Scientist: How does a small protein cover exposed hydrophobic side chains while accommodating the charged ones around them? That is the problem at this largely helical site on a GINS subunit domain-containing protein from Vulcanisaeta.

The target is: MSAGRDFINQVIMEIENSILKPLEDIESSAEGILENLSESMNIEKPKVIATVNPTNECIEYVDKNQQCQVITGKYFPEESIILINYRIDMNTLLHLFAHHVHAVEMGKAKYVRVRRLEELRLPWELRPTEIVAMYRTAQLVRMLQPRAWRIYNEEIKPRIKEIDEKFNSVRFTVNYIERQVEHILSSRRSIQ

The starting design, a 64-residue minibinder, is: SKEEKKIKKLVRVLNILIYIVFNDLQEKGLVSKELYKEYKKIKKSNNPEKKIEFIEKLIEIKKK

A model of the two together, with the target as the first chain:
């Protein structure tokens, strides 16, 4: 086992406790927001997965300034999964849920085929499923109960702040431990 | 299963670590087209050992 592996193992525990646990709380809170809407519309509730990584939609965008920085969410109709960046915006969450509602209404197999054709043929702003999602989002915003906004403001936003603060701590730890491992390895070669 | 849950949790933690280290390299302009392709491939992997090996590679690139 290399000294690099020992360093990685040390950081794993910090990330689990400081970042992953708040991410899981965000997922549960976001699902709580969508639960009332799903029940009122008599549809299955989608699963929410919160990420720190950019979504796949950002990967295909080519920025003249070297890389894509767009952080968006993505809806996976076959799995009923909303994948969203942990810095959740309510409008983005409801937009992805609007896609879920449309997929349930149309039938998921048909929805997948329609989305694929739209992606091949149309720029994003002209895709009928995006236009429907836009109109549905406004409707969903008006359907939100005060409890949904309490969950967002009291549970999600504090966890976003917690994760933001912990990222800097983890980045510092990674850089500090890396330098210490290098010094230890140089010393061990001399002693052996 | 309990073991499956432990592996999934480790994979999520490793993905977070990969993102932190990879993003630092991107900010420094140290990410080649080939490294970006490898990053996309590793994101899809459920193999913790491959992810750890990728992290080690990123750390070595960072040293240069």
């Amino acid at each position: 086992m290399s000294a690099g592996r020992d360093f990685i193992n040390q950081v794993i525990m910090e990330i689990e406790n400081s970042i992953l646990k708040p991410l899981e709380d965000i997922e549960s809170s976001a699902e709580g927001i969508l639960e009332n809407l799903s029940e009122s519309m008599n549809i299955e509730k989608p699963k929410v997965i919160a990420t720190v990584n950019p979504t796949n939609e950002c990967i295909e965008y080519v920025d003249k300034n070297q890389q894509c920085q767009v952080i968006t969410g993505k809806y996976f109709p076959e799995e009923s999964i909303i994948l969203i960046n942990y810095r959740i915006d309510m409008n983005t969450l409801l937009h992805l849920f609007a896609h879920h509602v449309h997929a349930v209404e149309m039938g998921k197999a048909k929805y997948v085929r329609v989305r694929r054709l739209e992606e091949l043929r149309l720029p994003w702003e002209l895709r009928p499923t995006e236009i429907v999602a836009m109109y549905r989002t406004a409707q969903l915003v008006r359907m939100l109960q005060p409890r949904a906004w309490r969950i967002y403001n009291e549970e999600i936003k504090p966890r976003i702040k917690e994760i933001d603060e912990k990222f800097n701590s983890v980045r510092f730890t990674v850089n500090y431990i890396e330098r210490q491992v290098e010094h230890i390895l140089s010393s061990r070669r001399s002693i052996q | 299963s309990k073991e499956e849950k432990k592996i999934k949790k480790l994979v999520r933690v490793l993905n977070i670590l990969i993102y932190i280290v990879f993003n630092d390299l991107q900010e420094k302009g140290l990410v080649s087209k080939e490294l970006y392709k490898e990053y996309k491939k590793i994101k899809k992997s459920n193999n913790p050992e491959k992810k750890i090996e990728f992290i080690e590679k990123l750390i070595e690139i960072k040293k240069k």

Colleague: The binder meets that site mainly through helices 1 and 3. Every structure and outcome here comes from computing and comparing predicted complexes, not from measurement.

Scientist: Any predicted binding penalty from p.Lys9Arg, p.Arg12Ser, p.Tyr19Lys and p.Lys62Tyr together?

Colleague: Yes, a large one. Originally, binder Arg12 pairs with target Glu27, Tyr19 rests against the target's Val52 loop, and Lys62 pairs with target Glu178. The candidate cannot be placed reliably, so its contacts are unknown and no single replacement takes the blame.

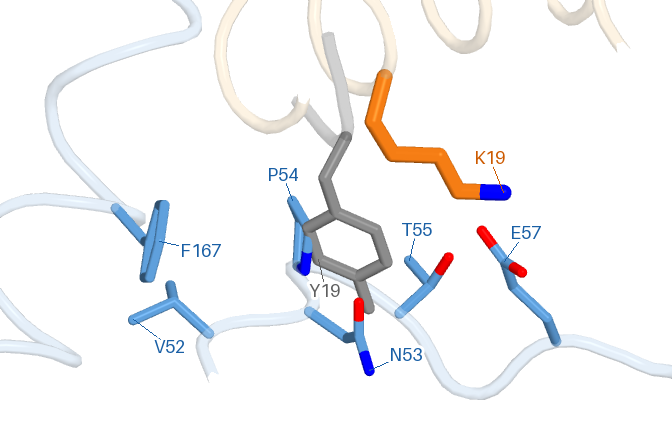
Binder p.Tyr19Lys is shown near target Val52, Asn53 and Pro54, with the old side chain gray, the new one orange and target residues blue. These views use one predicted model apiece and draw its polar contacts as dashes; the text follows the consensus of the predictions, so the two can differ.

Scientist: Assume p.Asp24Gln enters the starting design. Is binding predicted to drop?

Colleague: No, it's predicted to stay level. Asp24, on helix 1, forms a salt bridge with target Arg171, whereas glutamine only grazes target Arg171, Val174 and Asn175. That bridge seems dispensable, but the starting design stays.

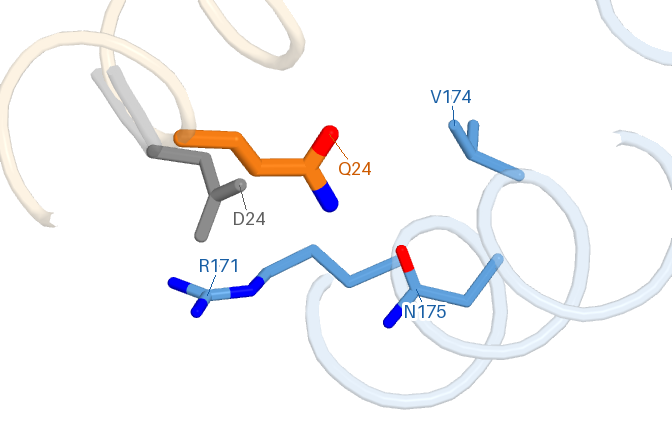
Binder p.Asp24Gln is shown with target Arg171, Val174 and Asn175.

Scientist: If it instead acquires p.Lys9Arg and p.Glu56Leu, which direction would predicted binding move?

Colleague: Upward, most likely. On helix 1, Arg9 keeps lysine's packing and adds salt bridges to target Glu16 and Glu24, as its broad charged tip allows. On helix 3, Leu56 gives up a bridge to target Arg5 and lies against target Gly4 and Ile8. Either could help, and both carry forward into the best design so far.

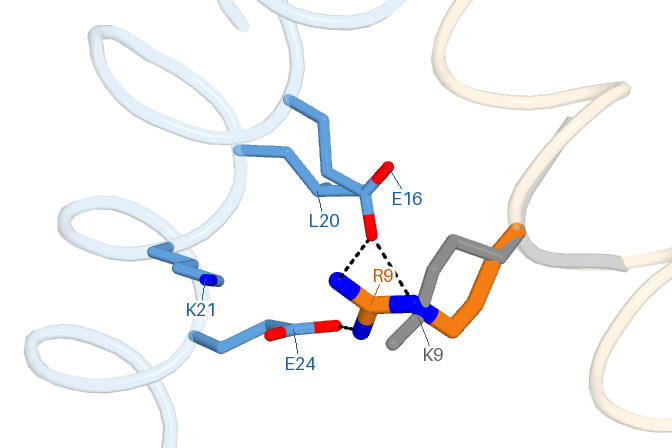
Binder p.Lys9Arg is shown with target Glu16, Leu20 and Glu24.

Scientist: Weaker or stronger: that binder with p.Arg9Lys and p.Glu49Trp?

Colleague: Much weaker, by prediction. Lys9 still pairs with target Glu16 but no longer with Glu24, and Trp49 forfeits helix 3's salt bridge to target Arg5. Lost charge pairing at either place may contribute.

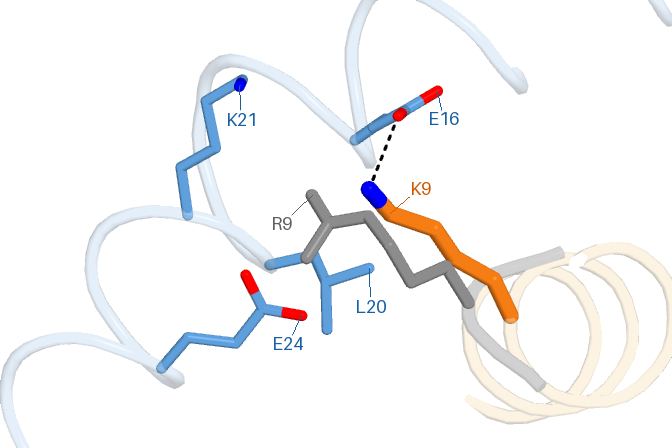
Binder p.Arg9Lys is shown with target Glu16, Leu20 and Glu24.

Scientist: Is combining p.Leu10Val, p.Lys40Leu, p.Glu49His and p.Lys63Ser an upgrade?

Colleague: No, a predicted downgrade. The shorter Val10 loses target Ile12, His49 loses the bridge to target Arg5, and Leu40 drops a faint contact with target Glu60. Ser63 still touches target Glu182. The losses at binder positions 10 and 49 seem the likelier causes.

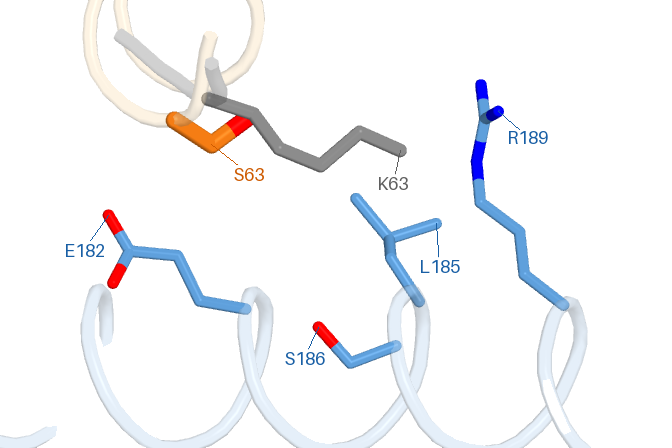
Binder p.Lys63Ser is shown with target Glu182, Leu185 and Arg189.

Scientist: Any binding penalty from p.Ile16Leu with p.Lys62Gln?

Colleague: Yes, a heavy one is predicted. Binder Ile16 nestles among target Ile15, Ile19 and Val52; leucine, branching differently, misses Ile19. Gln62 stays against target Glu178 but loses lysine's salt bridge there and its hydrogen bond to target Asn175. Shape, charge or both may matter.

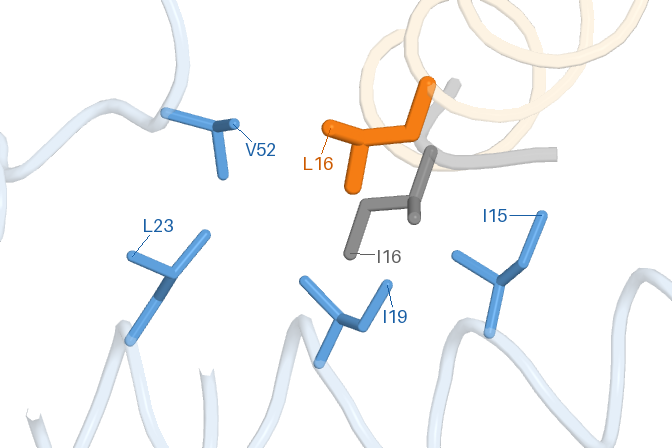
Binder p.Ile16Leu is shown with target Ile15, Ile19 and Val52.

Scientist: Assume p.Arg12Lys, p.Glu27Asp, p.Ile55Asp and p.Lys62Arg are introduced. Is binding predicted to drop?

Colleague: Yes, sharply, and no dependable arrangement emerges. Binder positions 12, 27 and 62 keep their charges but change reach, which could disturb their bridges to target Glu27, Arg171 and Glu178, respectively. Asp55 puts a charge where isoleucine meets target Ile8, plausibly a costly burial, though this candidate doesn't isolate it.

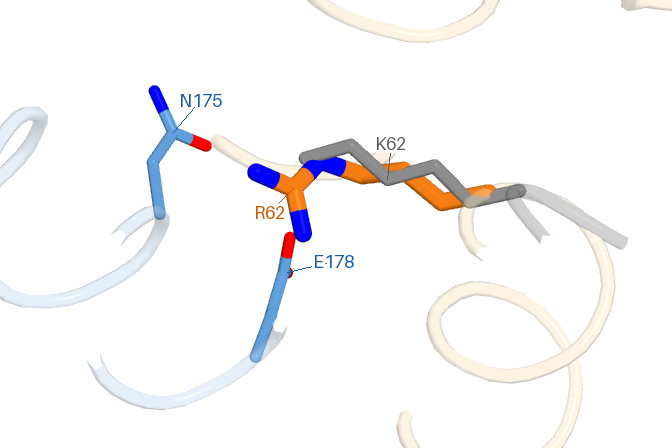
Binder p.Lys62Arg is overlaid on the earlier design's pose beside target Asn175 and Glu178.

Scientist: If the best design so far acquires p.Val13Phe alone, which way would predicted binding move?

Colleague: Steeply downward, most likely. Val13 sits mid-helix against target Ile12, Ile15 and Glu16. With phenylalanine, the binder's placement becomes uncertain. I infer that a snug space cannot accommodate the ring, hydrophobic though it is.

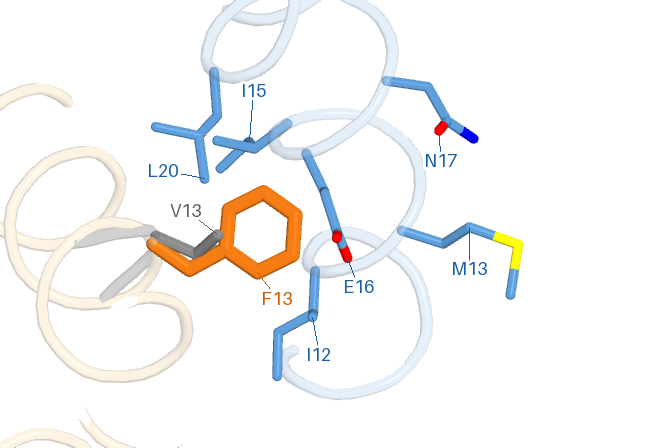
Binder p.Val13Phe is overlaid on the earlier design's pose near target Ile12, Ile15 and Glu16.

Scientist: Weaker or stronger: the binder with p.Asp24Met?

Colleague: Stronger, in the prediction, so Met24 is kept. Aspartate pairs with target Arg171 but also lies near the negative target Glu178. Methionine lies along target Arg171 and Val174. Nonpolar contact and relief from repulsion probably outweigh the bridge, even as binder Leu17 loses touch with Val174.

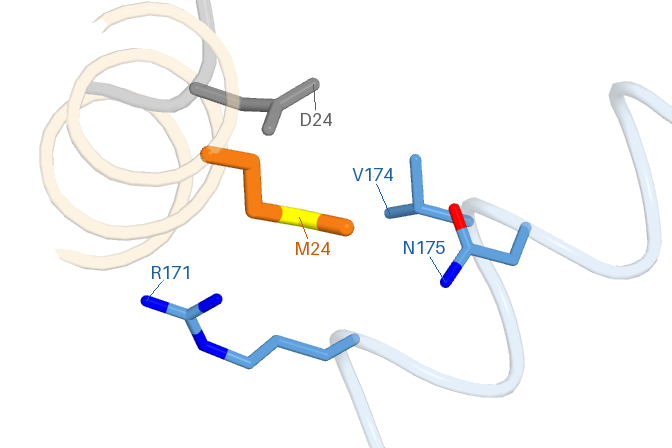
Binder p.Asp24Met is shown with target Arg171, Val174 and Asn175.

Scientist: Is the set p.Leu10Phe, p.Leu17Met, p.Glu27Gln and p.Lys62His an upgrade?

Colleague: No, a large predicted downgrade. Gln27 and His62 lose the bridges to target Arg171 and Glu178. The binder shifts, with Phe10 reaching target Ile184 and Met17 leaving target Val11 for Ile177 and Gln180. Meanwhile, binder Leu14 loses target Ile12. The new contacts apparently fail to compensate for the disturbed fit.

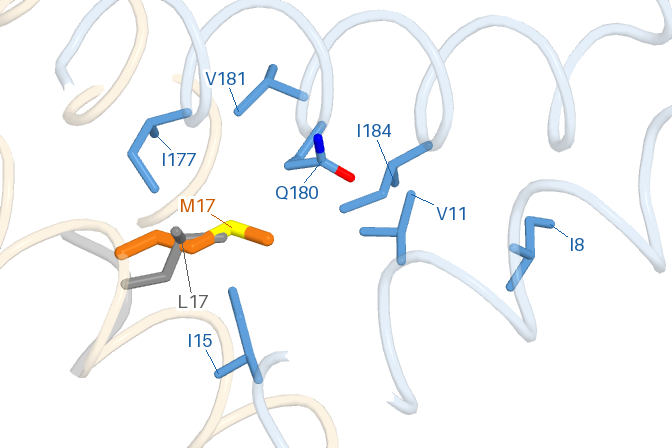
Binder p.Leu17Met is shown with target Val11, Ile15, Ile177 and Gln180.

Scientist: Any binding penalty from p.Lys43Ser, p.Pro48Ile, p.Ile55Val and p.Lys63Arg?

Colleague: None; it's a predicted bonus, and all four carry forward. Near the binder's end, Arg63 keeps contact with target Glu178, adds a backbone hydrogen bond to it and reaches target Glu182, despite the target's positive Arg189 nearby. Val55 still meets target Ile8, Ser43 loses a hydrogen bond to target Asn56, and position 48 has no lasting contact either way. Elsewhere, binder Tyr19 gains a hydrogen bond to the target's Val52 backbone, as does Tyr39 to target Asn53. The credit can't be divided.

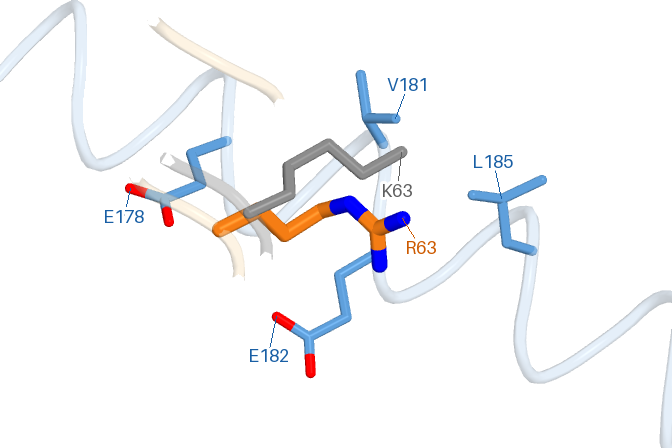
Binder p.Lys63Arg is shown with target Glu178 and Glu182.

Scientist: Suppose the reversions p.Met24Asp and p.Arg63Lys are made. Is binding predicted to drop?

Colleague: Yes, it's predicted to drop. Asp24 regains its bridge to target Arg171 but loses target Val174, as does binder Val21. Lys63 keeps target Glu182 but lets go of Glu178. This fits packing being worth more than that bridge, without separating the replacements.

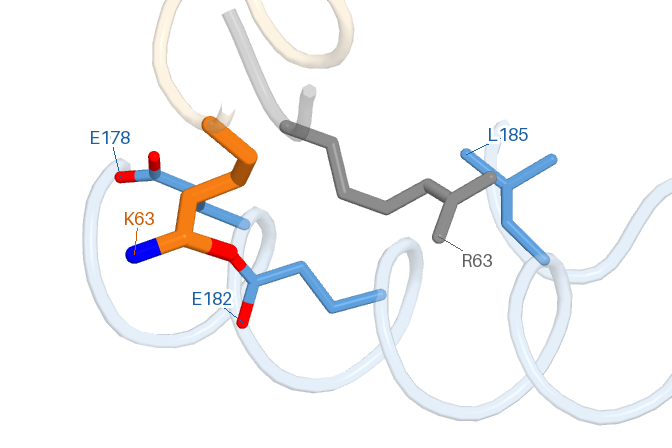
Binder p.Arg63Lys is shown with target Glu178, Glu182 and Leu185.

Scientist: If the best design so far acquires p.Asn15Asp, where would predicted binding go?

Colleague: Probably nowhere, so Asn15 stays. Neither side chain at this helix 1 position engages the target consistently. Binder Tyr19 loses its hydrogen bond to target Val52, suggesting that bond isn't decisive.

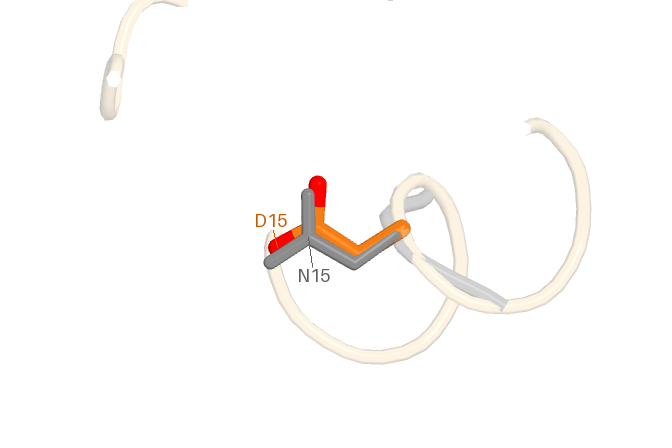
Binder p.Asn15Asp is shown with no target residue near enough to draw.

Scientist: Weaker or stronger: the binder with p.Arg9Tyr, p.Met24Glu, p.Tyr36Leu and p.Lys40Met?

Colleague: Far weaker, as modelled. Tyr9 hydrogen-bonds to target Glu16 but, being neutral, cannot reproduce arginine's salt bridges. Glu24 loses target Val174. On helix 2, Leu36 no longer brushes target Gln66, and Met40 loses target Ile59. Binder Val13 also loses some packing, so the damage may be spread out.

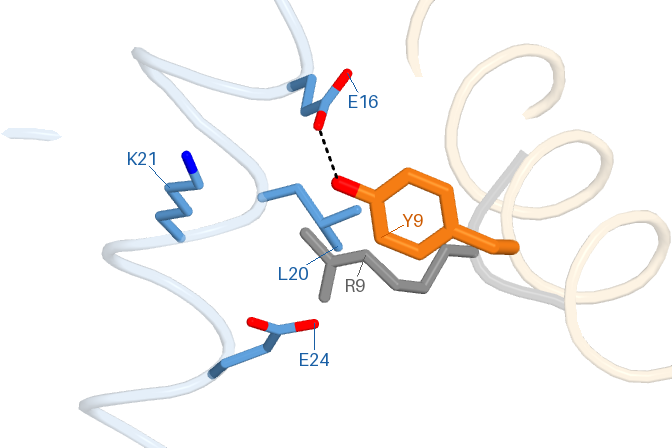
Binder p.Arg9Tyr is shown with target Glu16, Leu20 and Glu24.

Scientist: Is p.Ser43Leu with p.Ile59Ser an upgrade?

Colleague: No, a computed downgrade. Binder position 43 merely trades a glancing contact with target Asn56 for one with Asn53. On helix 3, Ser59 hydrogen-bonds to target Glu178, which isoleucine only skims, while binder Arg63 loses its backbone bond there. The new bond may displace a more useful one.

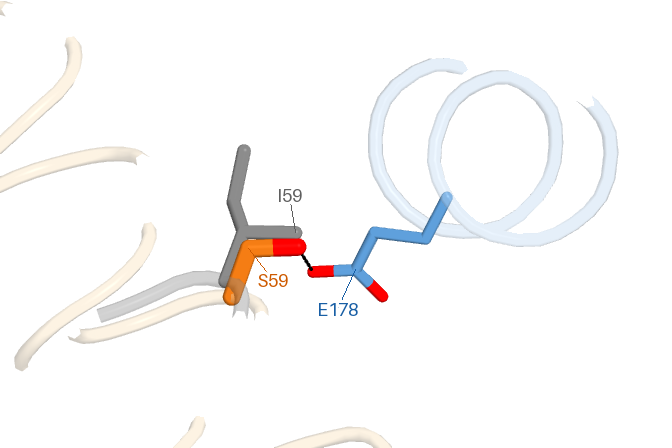
Binder p.Ile59Ser is shown with target Glu178.

Scientist: Any binding penalty from p.Leu10Tyr with p.Val31His?

Colleague: None predicted, and no bonus either, so neither is kept. Tyr10 covers target Ile12 as leucine does, and binder position 31, in a loop, remains disengaged. Position 10 seems to have room for a ring, unlike position 13.

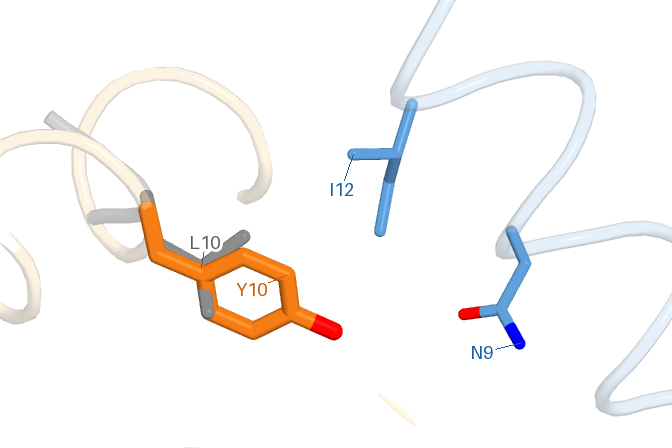
Binder p.Leu10Tyr is shown with target Asn9 and Ile12.

Scientist: Assume p.Met24Glu, p.Val31Ala, p.Lys50Glu and p.Arg63Lys are introduced. Is binding predicted to drop?

Colleague: Yes, it's expected to fall. Glu24 again touches target Arg171 without Val174. Lys63 gains a salt bridge to target Glu182 but loses the backbone bond to Glu178, while binder positions 31 and 50 make little or no contact. Those losses may outweigh new contacts between helix 2 and target Ile59.

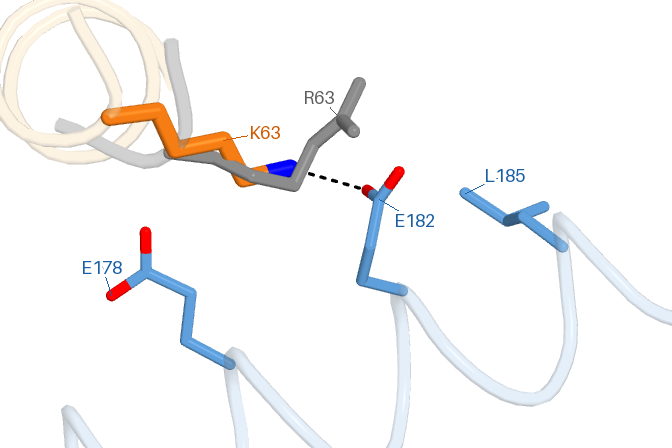
Binder p.Arg63Lys appears beside target Glu178, Glu182 and Leu185.

Scientist: If the best design so far takes p.Ser43Leu alone, which direction would predicted binding move?

Colleague: Most likely it stays flat, and Ser43 remains. Serine grazes target Asn56; leucine grazes that and target Ile59. This points to binder p.Ile59Ser as the liability in the earlier pair, although a joint effect is possible.

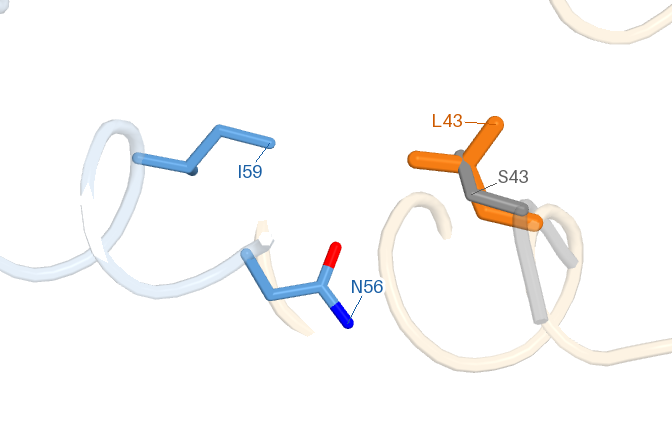
Binder p.Ser43Leu is shown with target Asn56 and Ile59.

Scientist: Which design is best overall?

Colleague: The one carrying p.Lys9Arg, p.Asp24Met, p.Lys43Ser, p.Pro48Ile, p.Ile55Val, p.Glu56Leu and p.Lys63Arg. Its interface is confidently modelled, and it is predicted to bind far better than the start.

Its sequence is: SKEEKKIKRLVRVLNILIYIVFNMLQEKGLVSKELYKEYKKISKSNNIEKKIEFVLKLIEIKRK

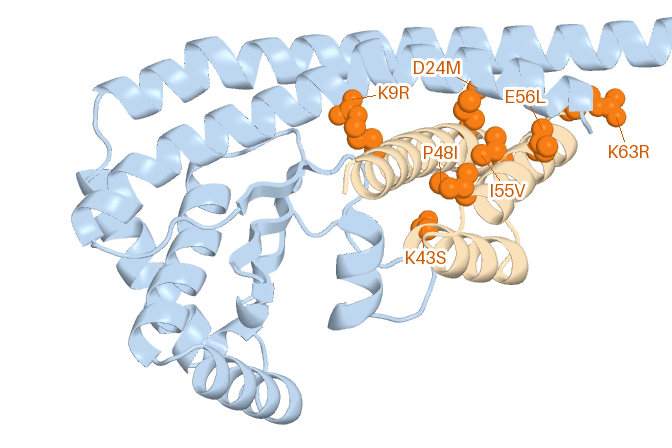
The final complex is shown with the target pale blue, the binder pale orange and side chains that differ from the start as orange spheres.

Scientist: So what does this target want from a binder?

Colleague: The predictions favor a closely fitted hydrophobic face on helix 1, with Val13, Ile16 and Leu17 around target Ile15, and Tyr19 against the target's Val52 loop. At binder position 24, they favor flexible, nonpolar methionine reaching target Val174, the only gain isolated to one replacement. On helix 3, nonpolar Val55 and Leu56 cover target Ile8.

Around that core, they favor complementary charges: binder Arg9 with target Glu16 and Glu24, Arg12 with target Glu27, and Lys62 and Arg63 near target Glu178. Binder Glu27 and Glu49 answer target Arg171 and Arg5. Support for these comes from combined replacements, so it is less certain individually.

Binder positions 15 and 43 look tolerant. The predictions argue against a bulky ring at 13 and, more tentatively, against acids at 24 or 55, serine at 59, and stripping away the surrounding salt bridges.